# Side-chain chemistry at an antibody interface with dephospho-CoA kinase

The target was dephospho-CoA kinase from Alphaproteobacteria: MIILGVTGSVGMGKTEAGKCFLNNKIDVFDCDKEIATFYNKKDIIIEIKKSFPSTVQNSVVDKNALANIVFNDKKKLKHLEGLIHKKLQEKQSFWLRKKIREKKNLLVFDVPLLFEKDNIKKYDIVVVLSCNKDLQKRRVLKRQDWSEDRYEKTLKEQIPDRTKQTLADIIIKSDRGKRYLYQEIVKIIKEVENKKNRKIDDILKEF

The starting antibody Fv, numbered sequentially along each chain, was: VH: QVQLKESGPGLVAPSQSLSITCTVSGFPSFIYSSNWVRQPPGKGLEWLGMITSGGVLAYNSALKSRLSISKDNSKSQVFLKMNSLHTDDTARYYCARSKGLRFTYWGQGTTLTVSS VL: DIQMTQSPASLSASVGETVTITCRASGNIDLSVAWYQQKQGKSPQLLVYYTDRLADGVPSRFSGSGSGTQYSLKINSLQPEDFGSYYCQHFSDAEWTFGGGTKLEIK

Predicted starting complex, target first:
Amino acid sequence: MIILGVTGSVGMGKTEAGKCFLNNKIDVFDCDKEIATFYNKKDIIIEIKKSFPSTVQNSVVDKNALANIVFNDKKKLKHLEGLIHKKLQEKQSFWLRKKIREKKNLLVFDVPLLFEKDNIKKYDIVVVLSCNKDLQKRRVLKRQDWSEDRYEKTLKEQIPDRTKQTLADIIIKSDRGKRYLYQEIVKIIKEVENKKNRKIDDILKEF
Amino acid sequence: QVQLKESGPGLVAPSQSLSITCTVSGFPSFIYSSNWVRQPPGKGLEWLGMITSGGVLAYNSALKSRLSISKDNSKSQVFLKMNSLHTDDTARYYCARSKGLRFTYWGQGTTLTVSS
Amino acid sequence: DIQMTQSPASLSASVGETVTITCRASGNIDLSVAWYQQKQGKSPQLLVYYTDRLADGVPSRFSGSGSGTQYSLKINSLQPEDFGSYYCQHFSDAEWTFGGGTKLEIK
């Protein structure tokens, strides 16, 4: 079994790459999608209400209010990240064990902050998505609630893209069209599928 | 198993150019994050530069003007070229494969002597 | 540019002793430090990465530690096969940097 870690700075095309893996019937754990569901989980809502009571009303988390509070306070951000990270690790471990029982040979973890906040030892191969800076900025600024100030602050909190590219095992350019991205992902799947790199027990130690 | 083997000219005169080839076997060809490291006799290790699987280059800033790294994926080969050789460039030259924040596989190295 | 100053440059010790090798960075290391062993006439081999993680097959008598500007490799209960040179390494500003090395010799 081979575990891919897929990462890249904000706006580098991870979502489109994830679709390409899924279209080739490769299972993808999307960290951002999973985290988005956590705010509907009873245990997380309880912890958020305990720590940030003004952001929870009728057992519903106001994500915008929560984001505003933590964006301006690093201690509160670290506390929220700790809650989210613990839940994410539990979900990753459960999902991985399920895929092992299904006898899958290749799994993808989409991990936006792989180099910044994750354990790179989890992954057999690290794939970095990269595009030109102008396209990156345009992609991000089209999103709801994104400003130039938020974009620049986000980039300052991330390892620079060029540094990520020098640390990557594989670099995929996401600014050369969807057909190119698809072809590169198919190439990776063909090269790594059905290869064994680590014992299952050694993989499980890291999750 | 992953194997790395360097091959080069052995002896070169000052002011000439060095060309060394690293041949990689045992893993998929798309994993080509390769580094060059040299070691002068009786001295420590010096990183020279790298080429990633995507062709991204990085060089030791002190040597950058004299270095060129390239690859041929179809032959699983990585190349180091160094121009304007000095006697101080006498060293054992290694290729090494990086993964994350570490060099996991090393070749046996090839010796370059720069002498008149 | 973050430079690594490795100390001591050479070290003599007896089998069964505990030894510590240090690397001092000229500025804070944001990511981590790796450690390599090189026996005479051989290529370097990875011992420790991510500051404190042992590479596969490395004996548990080796340990790494450190943060900020100071990093250490510790060898408990020194064995005859532990002779050789030791190098620290870090990555910063898209460059890899090795320490100057420590030659470990048996008394």
């Amino acid at each position: 079994m081979i575990i891919l870690g897929v990462t890249g700075s904000v706006g580098m095309g991870k979502t489109e790459a994830g679709k390409c893996f899924l279209n080739n019937k490769i299972d993808v754990f999307d960290c951002d999608k999973e985290i988005a569901t956590f705010y509907n989980k009873k245990d997380i809502i309880i912890e958020i209400k305990k720590s940030f009571p003004s952001t929870v009303q009728n057992s519903v988390v106001d994500k915008n209010a929560l984001a505003n509070i933590v964006f301006n306070d690093k201690k509160k951000l670290k506390h929220l990240e700790g809650l989210i990270h613990k839940k994410l690790q539990e979900k990753q471990s459960f999902w991985l064990r399920k895929k092992i029982r299904e006898k899958k040979n290749l799994l993808v973890f989409d991990v936006p902050l792989l180099f910044e906040k994750d354990n790179i030892k989890k992954y057999d191969i690290v794939v970095v998505l990269s595009c030109n800076k102008d396209l990156q900025k345009r992609r991000v600024l089209k999103r709801q609630d994104w400003s130039e100030d938020r974009y620049e602050k986000t980039l300052k909190e991330q390892i620079p893209d060029r540094t990520k590219q020098t640390l990557a095992d594989i670099i995929i350019k996401s600014d050369r069209g969807k057909r190119y991205l698809y072809q590169e992902i198919v190439k990776i799947i063909k090269e790594v599928e059905n290869k064994k790199n680590r014992k299952i027990d050694d993989i499980l130690k890291e999750f | 198993q992953v194997q790395l083997k360097e091959s080069g000219p052995g002896l070169v005169a000052p002011s000439q150019s060095l060309s060394i080839t690293c041949t990689v076997s045992g893993f998929p060809s798309f994993i080509y994050s390769s580094n060059w490291v040299r070691q002068p006799p009786g001295k420590g290790l010096e990183w020279l530069g790298m080429i990633t699987s995507g062709g991204v280059l990085a060089y030791n800033s002190a040597l950058k003007s004299r270095l060129s790294i390239s690859k041929d994926n179809s032959k699983s080969q990585v190349f180091l070229k160094m121009n304007s050789l000095h006697t101080d460039d006498t060293a054992r030259y290694y290729c090494a494969r990086s993964k994350g924040l570490r060099f996991t596989y090393w070749g046996q190295g090839t010796t370059l002597t720069v002498s008149s | 540019d973050i430079q690594m100053t490795q100390s001591p440059a050479s070290l003599s010790a007896s089998v069964g002793e505990t030894v510590t090798i240090t690397c001092r960075a000229s500025g804070n290391i944001d990511l981590s430090v790796a450690w390599y062993q090189q026996k005479q006439g051989k290529s370097p081999q990875l011992l420790v990465y991510y500051t404190d993680r042992l590479a596969d097959g490395v004996p548990s008598r080796f340990s790494g530690s450190g943060s900020g500007t100071q990093y250490s490799l510790k060898i408990n209960s020194l064995q005859p096969e532990d002779f050789g040179s030791y190098y620290c390494q870090h990555f910063s500003d898209a460059e890899w940097t090795f320490g100057g090395g420590t030659k470990l010799e048996i008394k």

All structures and effects on binding here were computed, so they are plausible estimates rather than measurements.

## The VH loops near target Asp169

The VH p.Lys99Arg edit was predicted to compromise affinity severely relative to the starting design. VH Lys99, in CDR-H3, had rested against target Asp169, but with arginine the complex could not be modelled reliably. The positive charge was preserved, and no contacts were available to explain the loss. The starting design remained the current lead.

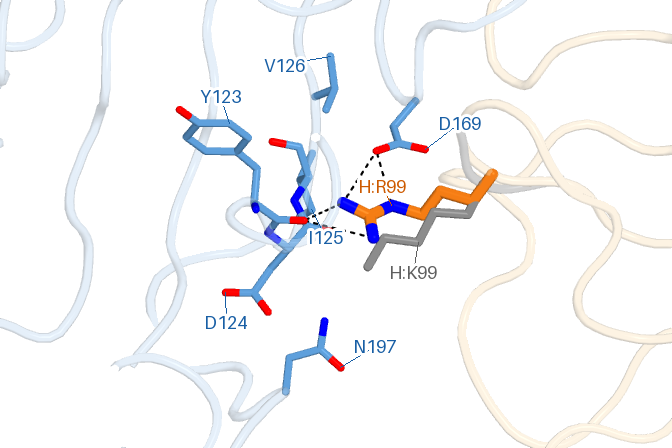
VH p.Lys99Arg near target Asp124, Ile125 and Asp169, with the old side chain gray, the new one orange and target residues blue. In every panel, a dashed line is a polar contact in that particular model; a bond that most other predictions lack is treated as absent in the text.

The predicted effect of combining VH p.Ile31Tyr, p.Met50Leu and p.Ser98Arg was much weaker binding. VH Ile31 had grazed target Asp169, VH Met50 had lain against target Thr166, and VH Ser98 had lacked a steady partner. No dependable binding arrangement emerged, and blame could not be assigned among the edits.

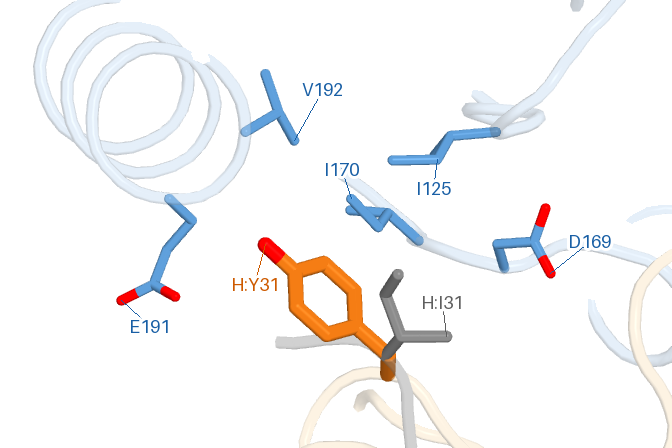
VH p.Ile31Tyr near target Asp169, Ile170 and Glu191.

## CDR-H1 and the light-chain loops

With VH p.Phe30Arg and VL p.Phe91Tyr, the binder was expected to grip the target far worse. VH Phe30, in CDR-H1, had leaned on target Glu191, and VL Phe91, in CDR-L3, on target Thr163 and Leu167. Both edits made a nonpolar side chain more polar, but the variant's position on the target was too uncertain to show which mattered.

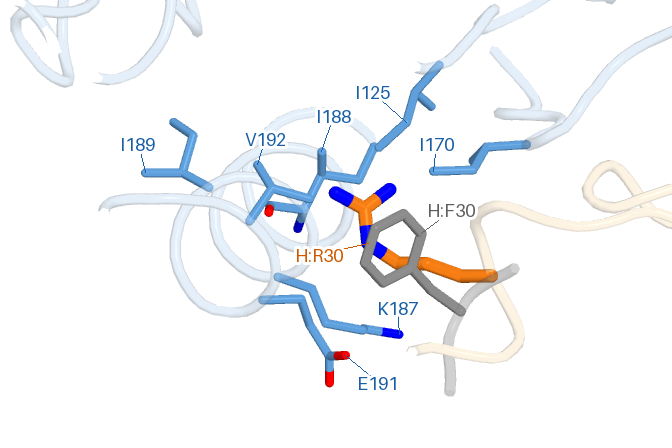
VH p.Phe30Arg near target Ile170, Lys187 and Glu191, with the variant superimposed on the earlier design's pose.

Incorporating VH p.Phe30Arg alone left predicted affinity essentially unaltered, and the edit was not kept. Arginine replaced the ring's contact with salt bridges to target Glu184 and Glu191. Exposed salt bridges often yield little, because their charges are already well solvated. This result cast suspicion on VL Tyr91 in the preceding variant.

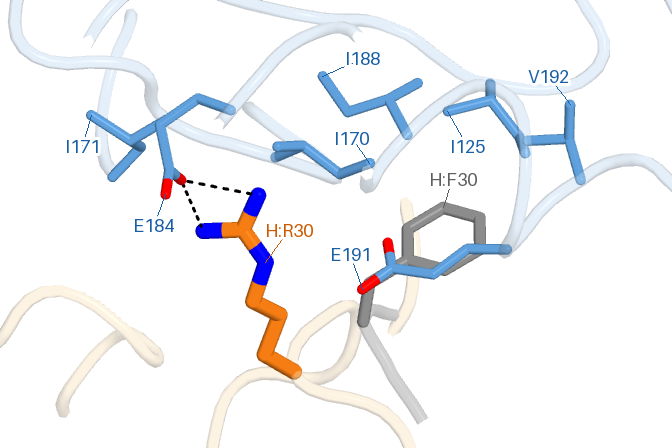
VH p.Phe30Arg near target Glu184, Ile188 and Glu191.

Together, VL p.Leu31Phe and p.Phe91Tyr sharply compromised predicted affinity. Both original side chains had touched target Leu167, and the variant had no trustworthy placement. VL Tyr91 had now appeared in two heavy losses, suggesting that its hydroxyl was poorly accommodated beside target Thr163 and Leu167.

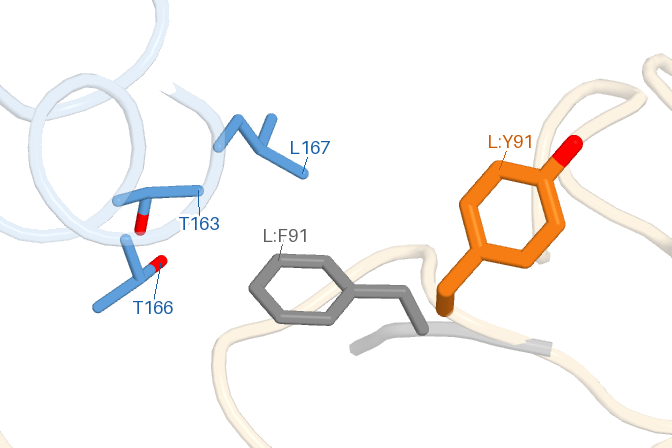
VL p.Phe91Tyr near target Thr163, Thr166 and Leu167, with the variant superimposed on the earlier design's pose.

The likely effect of VH p.Ser98Lys with VL p.Tyr49Asp and p.Arg53Lys was that predicted binding became far weaker. Neither VH Ser98 nor the framework residue VL Tyr49 had touched the target steadily, and VL Arg53 had only brushed target Lys121 and Glu206. The modelled complex was unreliable, and those sparse earlier contacts did not explain why. Residues that miss the target may still support the binding loops.

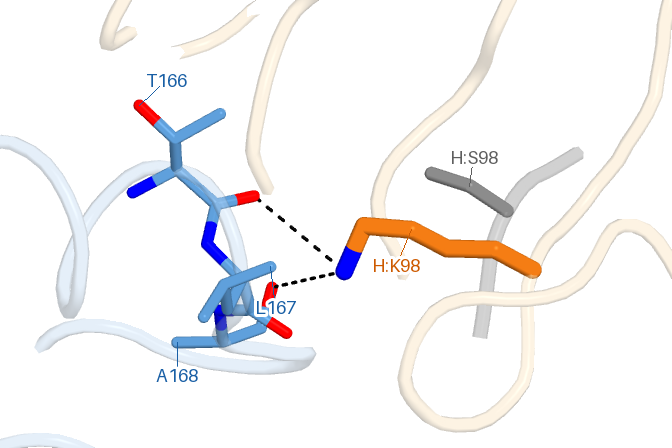
VH p.Ser98Lys near target Thr166, Leu167 and Ala168.

With VL p.Leu31Phe alone, the binder was predicted to grip the target better. In CDR-L1, leucine had reached only target Leu167, whereas phenylalanine also met target Phe115. The larger ring probably covered more of this hydrophobic patch, outweighing a lost contact between VH Thr52 and target Thr166. This variant became the current lead, and it further implicated VL Tyr91 in the earlier pairing.

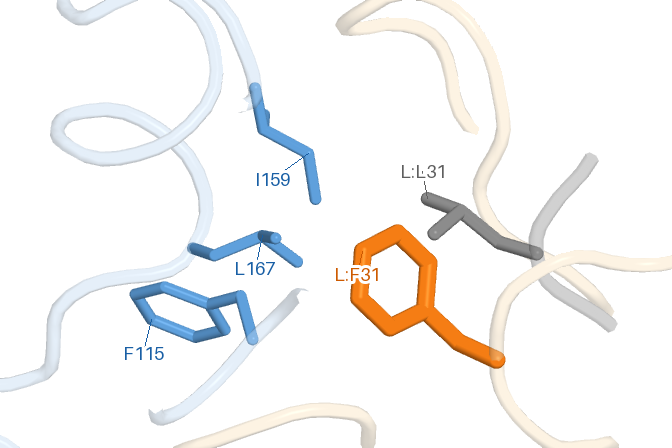
VL p.Leu31Phe near target Phe115, Ile159 and Leu167.

## The heavy-chain loops and their VL neighbours

Incorporating VH p.Ile31Asn, VH p.Leu101Phe and VL p.Arg53Gln greatly reduced predicted affinity. In the current lead, VH Ile31 had touched target Ile170 and Glu191, and VH Leu101 target Ile120 and Leu167. VL Arg53 had formed a salt bridge with target Glu206 and a hydrogen bond to the backbone of target Lys121, despite lying near the like-charged target Arg198. The variant could not be placed with confidence; lost hydrophobic contact, crowding and lost charge were all possible causes.

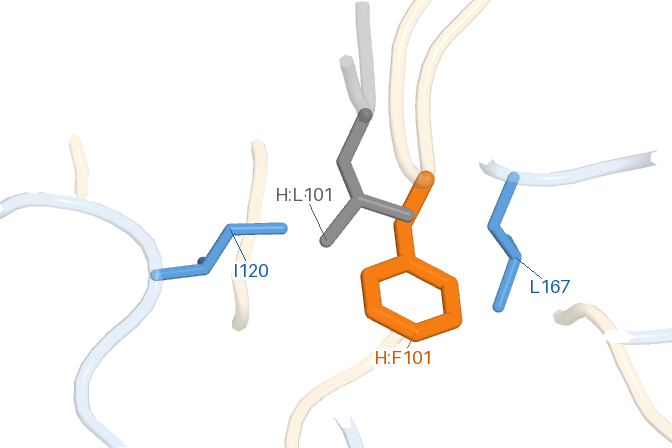
VH p.Leu101Phe near target Ile120 and Leu167.

The VH p.Leu57Pro edit was predicted to spare affinity and was not adopted. The backbone of VH Leu57, in CDR-H2, had hydrogen-bonded to target Arg162, while proline made no steady contact. Contacts to target Gln165, Ile120 and Lys121 also lapsed elsewhere, but VH Tyr32 gained packing and a backbone hydrogen bond with target Asp169, which may have compensated.

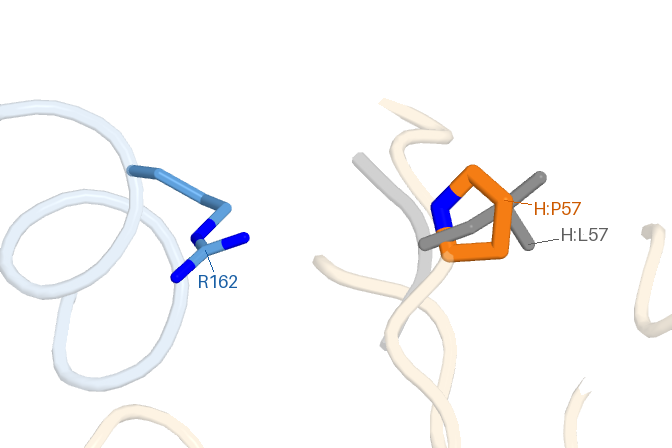
VH p.Leu57Pro near target Arg162.

The expected effect of VH p.Phe30Arg with p.Gly100Val was much stronger binding. VH Arg30 exchanged the ring's contacts with target Lys187 and Glu191 for salt bridges to target Glu184 and Glu191. VH Gly100 had offered only a backbone hydrogen bond to target Asp169; valine kept it and nestled against target Ile120, Val126, Ala168 and Asp169. Because the arginine had earlier been neutral, filling this largely nonpolar space was the more plausible source of the gain, although the valine was never tested alone. Both edits entered the current lead.

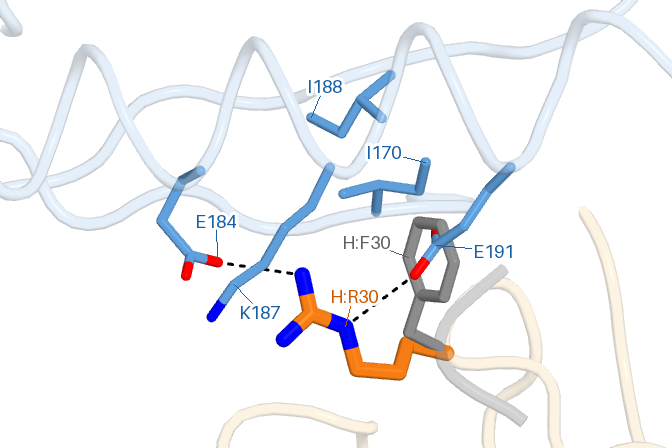
VH p.Phe30Arg near target Glu184, Lys187 and Glu191.

With VH p.Arg30Phe, VH p.Val100Asn and VL p.Phe31Ser, the binder was expected to grip the target much worse. VH Phe30 gave up the salt bridges and returned to target Lys187 and Glu191. VH Asn100 hydrogen-bonded to target Asp169 and the backbone of target Asp124 but lost the valine's nonpolar contacts. VL Ser31 let go of target Phe115, Ile159 and Leu167. The new hydrogen bonds apparently could not repay the lost packing, though the edits' shares were unresolved.

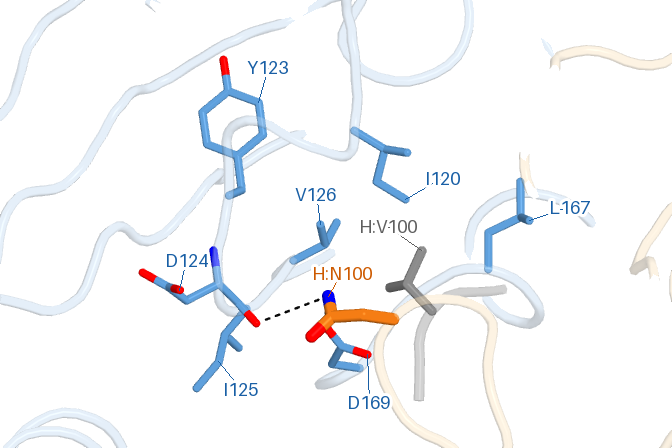
VH p.Val100Asn near target Ile120, Asp124, Val126 and Asp169.

Incorporating VH p.Lys99Arg with VL p.Asp30Lys and p.Asp93Asn boosted predicted affinity, and all three passed into the current lead. Where VH Lys99 had simply rested against target Asp169, arginine formed a salt bridge with it and a hydrogen bond to the backbone of target Asp124. Neither VL aspartate had held a steady contact; VL Lys30 now bonded to the backbone of target Glu116, while VL Asn93 stayed free. Removing negative charge may have suited these acidic surroundings, but no edit could be credited alone. The same arginine had fared very badly in the starting design, so its effect seemed to depend on the surrounding sequence.

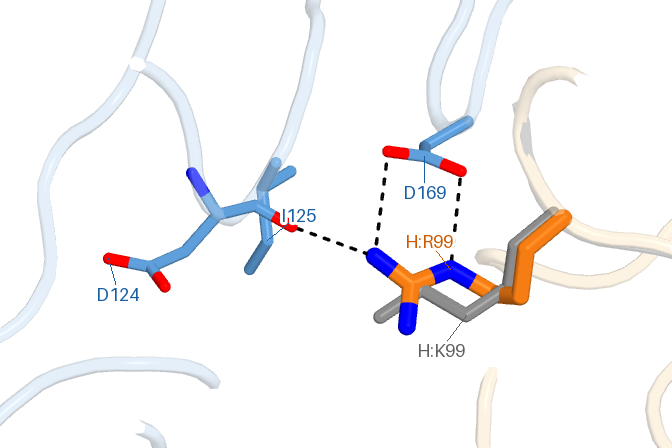
VH p.Lys99Arg near target Asp124, Ile125 and Asp169.

## Side chains around target Leu167 and Ile170

The VL p.Phe31Met edit spared predicted affinity and was not retained. Methionine kept the contact with target Leu167 but lost those with target Phe115 and Ile159, and VL Lys30 lost its bond to target Glu116. The contacts did not explain why this cost so little, particularly since phenylalanine had earlier improved on leucine.

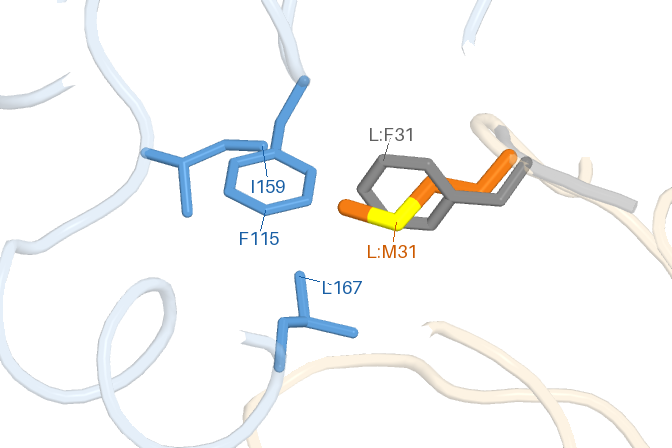
VL p.Phe31Met near target Phe115, Ile159 and Leu167.

The computed effect of VH p.Ile31Pro, VH p.Leu101Val and VL p.Phe91Leu was far weaker binding. VH Pro31 stayed against target Asp169 but lost target Ile170, and the shorter VH Val101 scarcely reached target Leu167. VL Leu91 still touched target Thr163 and Leu167. Elsewhere, VH Val100 moved from target Ala168 to Leu167 and lost its backbone hydrogen bond to target Asp169, and the bond from VL Lys30 to target Glu116 disappeared. The smaller side chains may jointly have loosened the centre of the interface.

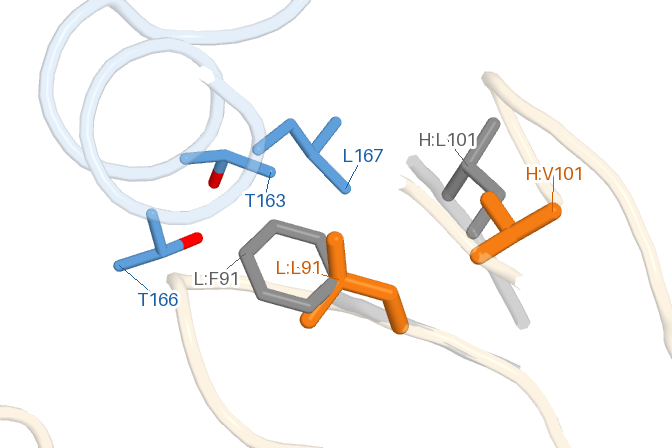
VL p.Phe91Leu and VH p.Leu101Val near target Thr163, Thr166 and Leu167, with the old binder superimposed on the new pose.

With VH p.Arg30Phe and VL p.Trp96Phe, the binder was predicted to grip the target about the same, so the current lead stood. VH Arg30 had formed a salt bridge with target Glu184 and touched target Glu191, whereas phenylalanine found no steady partner. Neither ring at VL position 96 engaged the target consistently. The result again suggested that the salt bridge contributed little.

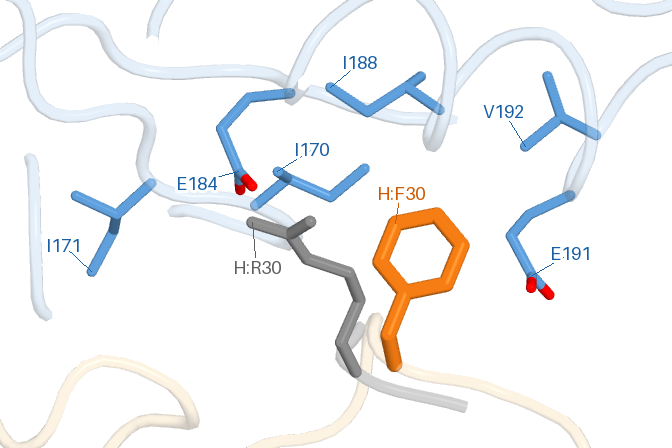
VH p.Arg30Phe near target Glu184, Ile188 and Glu191.

Incorporating VH p.Ile31Met and p.Leu57Ile did not appreciably alter predicted affinity, and neither was kept. VH Met31 preserved the contact with target Ile170 while trading target Asp169 for Ile125 and Lys195, apparently an even exchange. VH Ile57 retained the hydrogen bond to target Arg162, as befitted a bond made through the backbone.

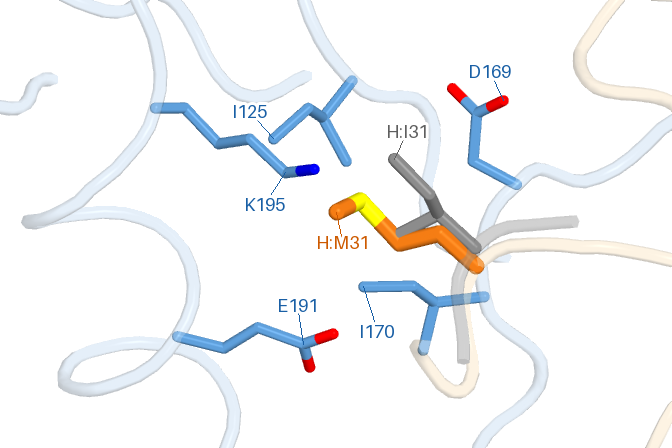
VH p.Ile31Met near target Ile125, Asp169, Ile170 and Lys195.

The VL p.Phe31Trp and p.Arg53Trp edits together spared predicted affinity and were not carried forward. VL Trp31 still covered target Phe115, Ile159 and Leu167, adding a hydrogen bond to the backbone of target Phe115. VL Trp53 lay against target Lys121, Arg198 and Glu206, giving up the arginine's salt bridge and hydrogen bond but also its possible repulsion from target Arg198. These gains and losses may have cancelled.

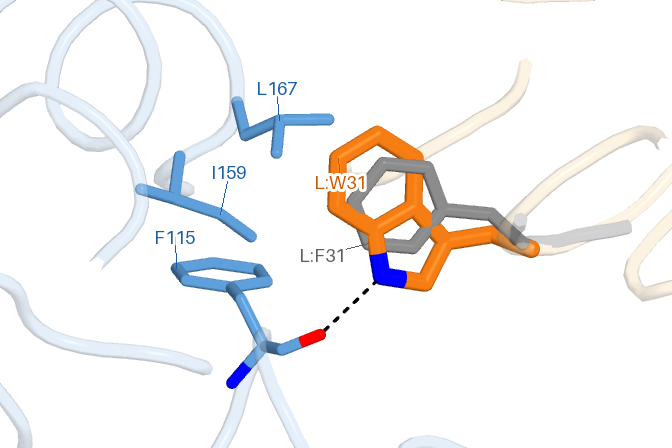
VL p.Phe31Trp near target Phe115, Ile159 and Leu167.

## The interface as a whole

The best design carried VH p.Phe30Arg, p.Lys99Arg and p.Gly100Val, with VL p.Asp30Lys, p.Leu31Phe and p.Asp93Asn. Its interface was modelled with confidence, and it was predicted to bind far better than the starting design.

Its sequence was: VH: QVQLKESGPGLVAPSQSLSITCTVSGFPSRIYSSNWVRQPPGKGLEWLGMITSGGVLAYNSALKSRLSISKDNSKSQVFLKMNSLHTDDTARYYCARSRVLRFTYWGQGTTLTVSS VL: DIQMTQSPASLSASVGETVTITCRASGNIKFSVAWYQQKQGKSPQLLVYYTDRLADGVPSRFSGSGSGTQYSLKINSLQPEDFGSYYCQHFSNAEWTFGGGTKLEIK

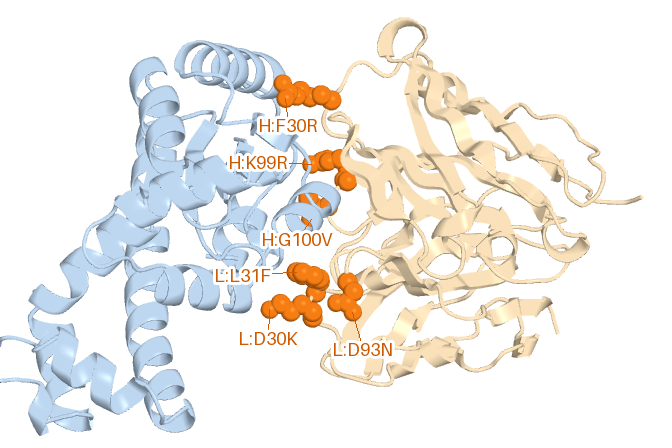
The whole final complex, with the target pale blue, the binder pale orange and side chains that differ from the start shown as orange spheres.

The predictions chiefly favoured close nonpolar packing around target Leu167 and Ile120. VL position 31 suited a large hydrophobic side chain facing target Phe115, Ile159 and Leu167: phenylalanine improved on leucine, and methionine and tryptophan were later tolerated. VH position 100 suited valine, set against target Ile120, Val126 and Ala168 with its backbone bonded to target Asp169. VL Phe91 and VH Leu101 were best left against target Leu167, and VH position 31 accepted isoleucine or methionine against target Ile170.

Around this centre, the predictions favoured VH Arg99, VL Lys30 and VL Asn93 as a set, with the basic side chains facing target Asp169, Asp124 and Glu116, once the packing had been improved. VH positions 30 and 57 were more permissive. The choices to avoid, on these predictions, were VH Arg99 alone in the starting sequence and, on evidence from combined edits only, tyrosine at VL position 91, long basic residues at VH position 98, and small or polar replacements for the central hydrophobic side chains.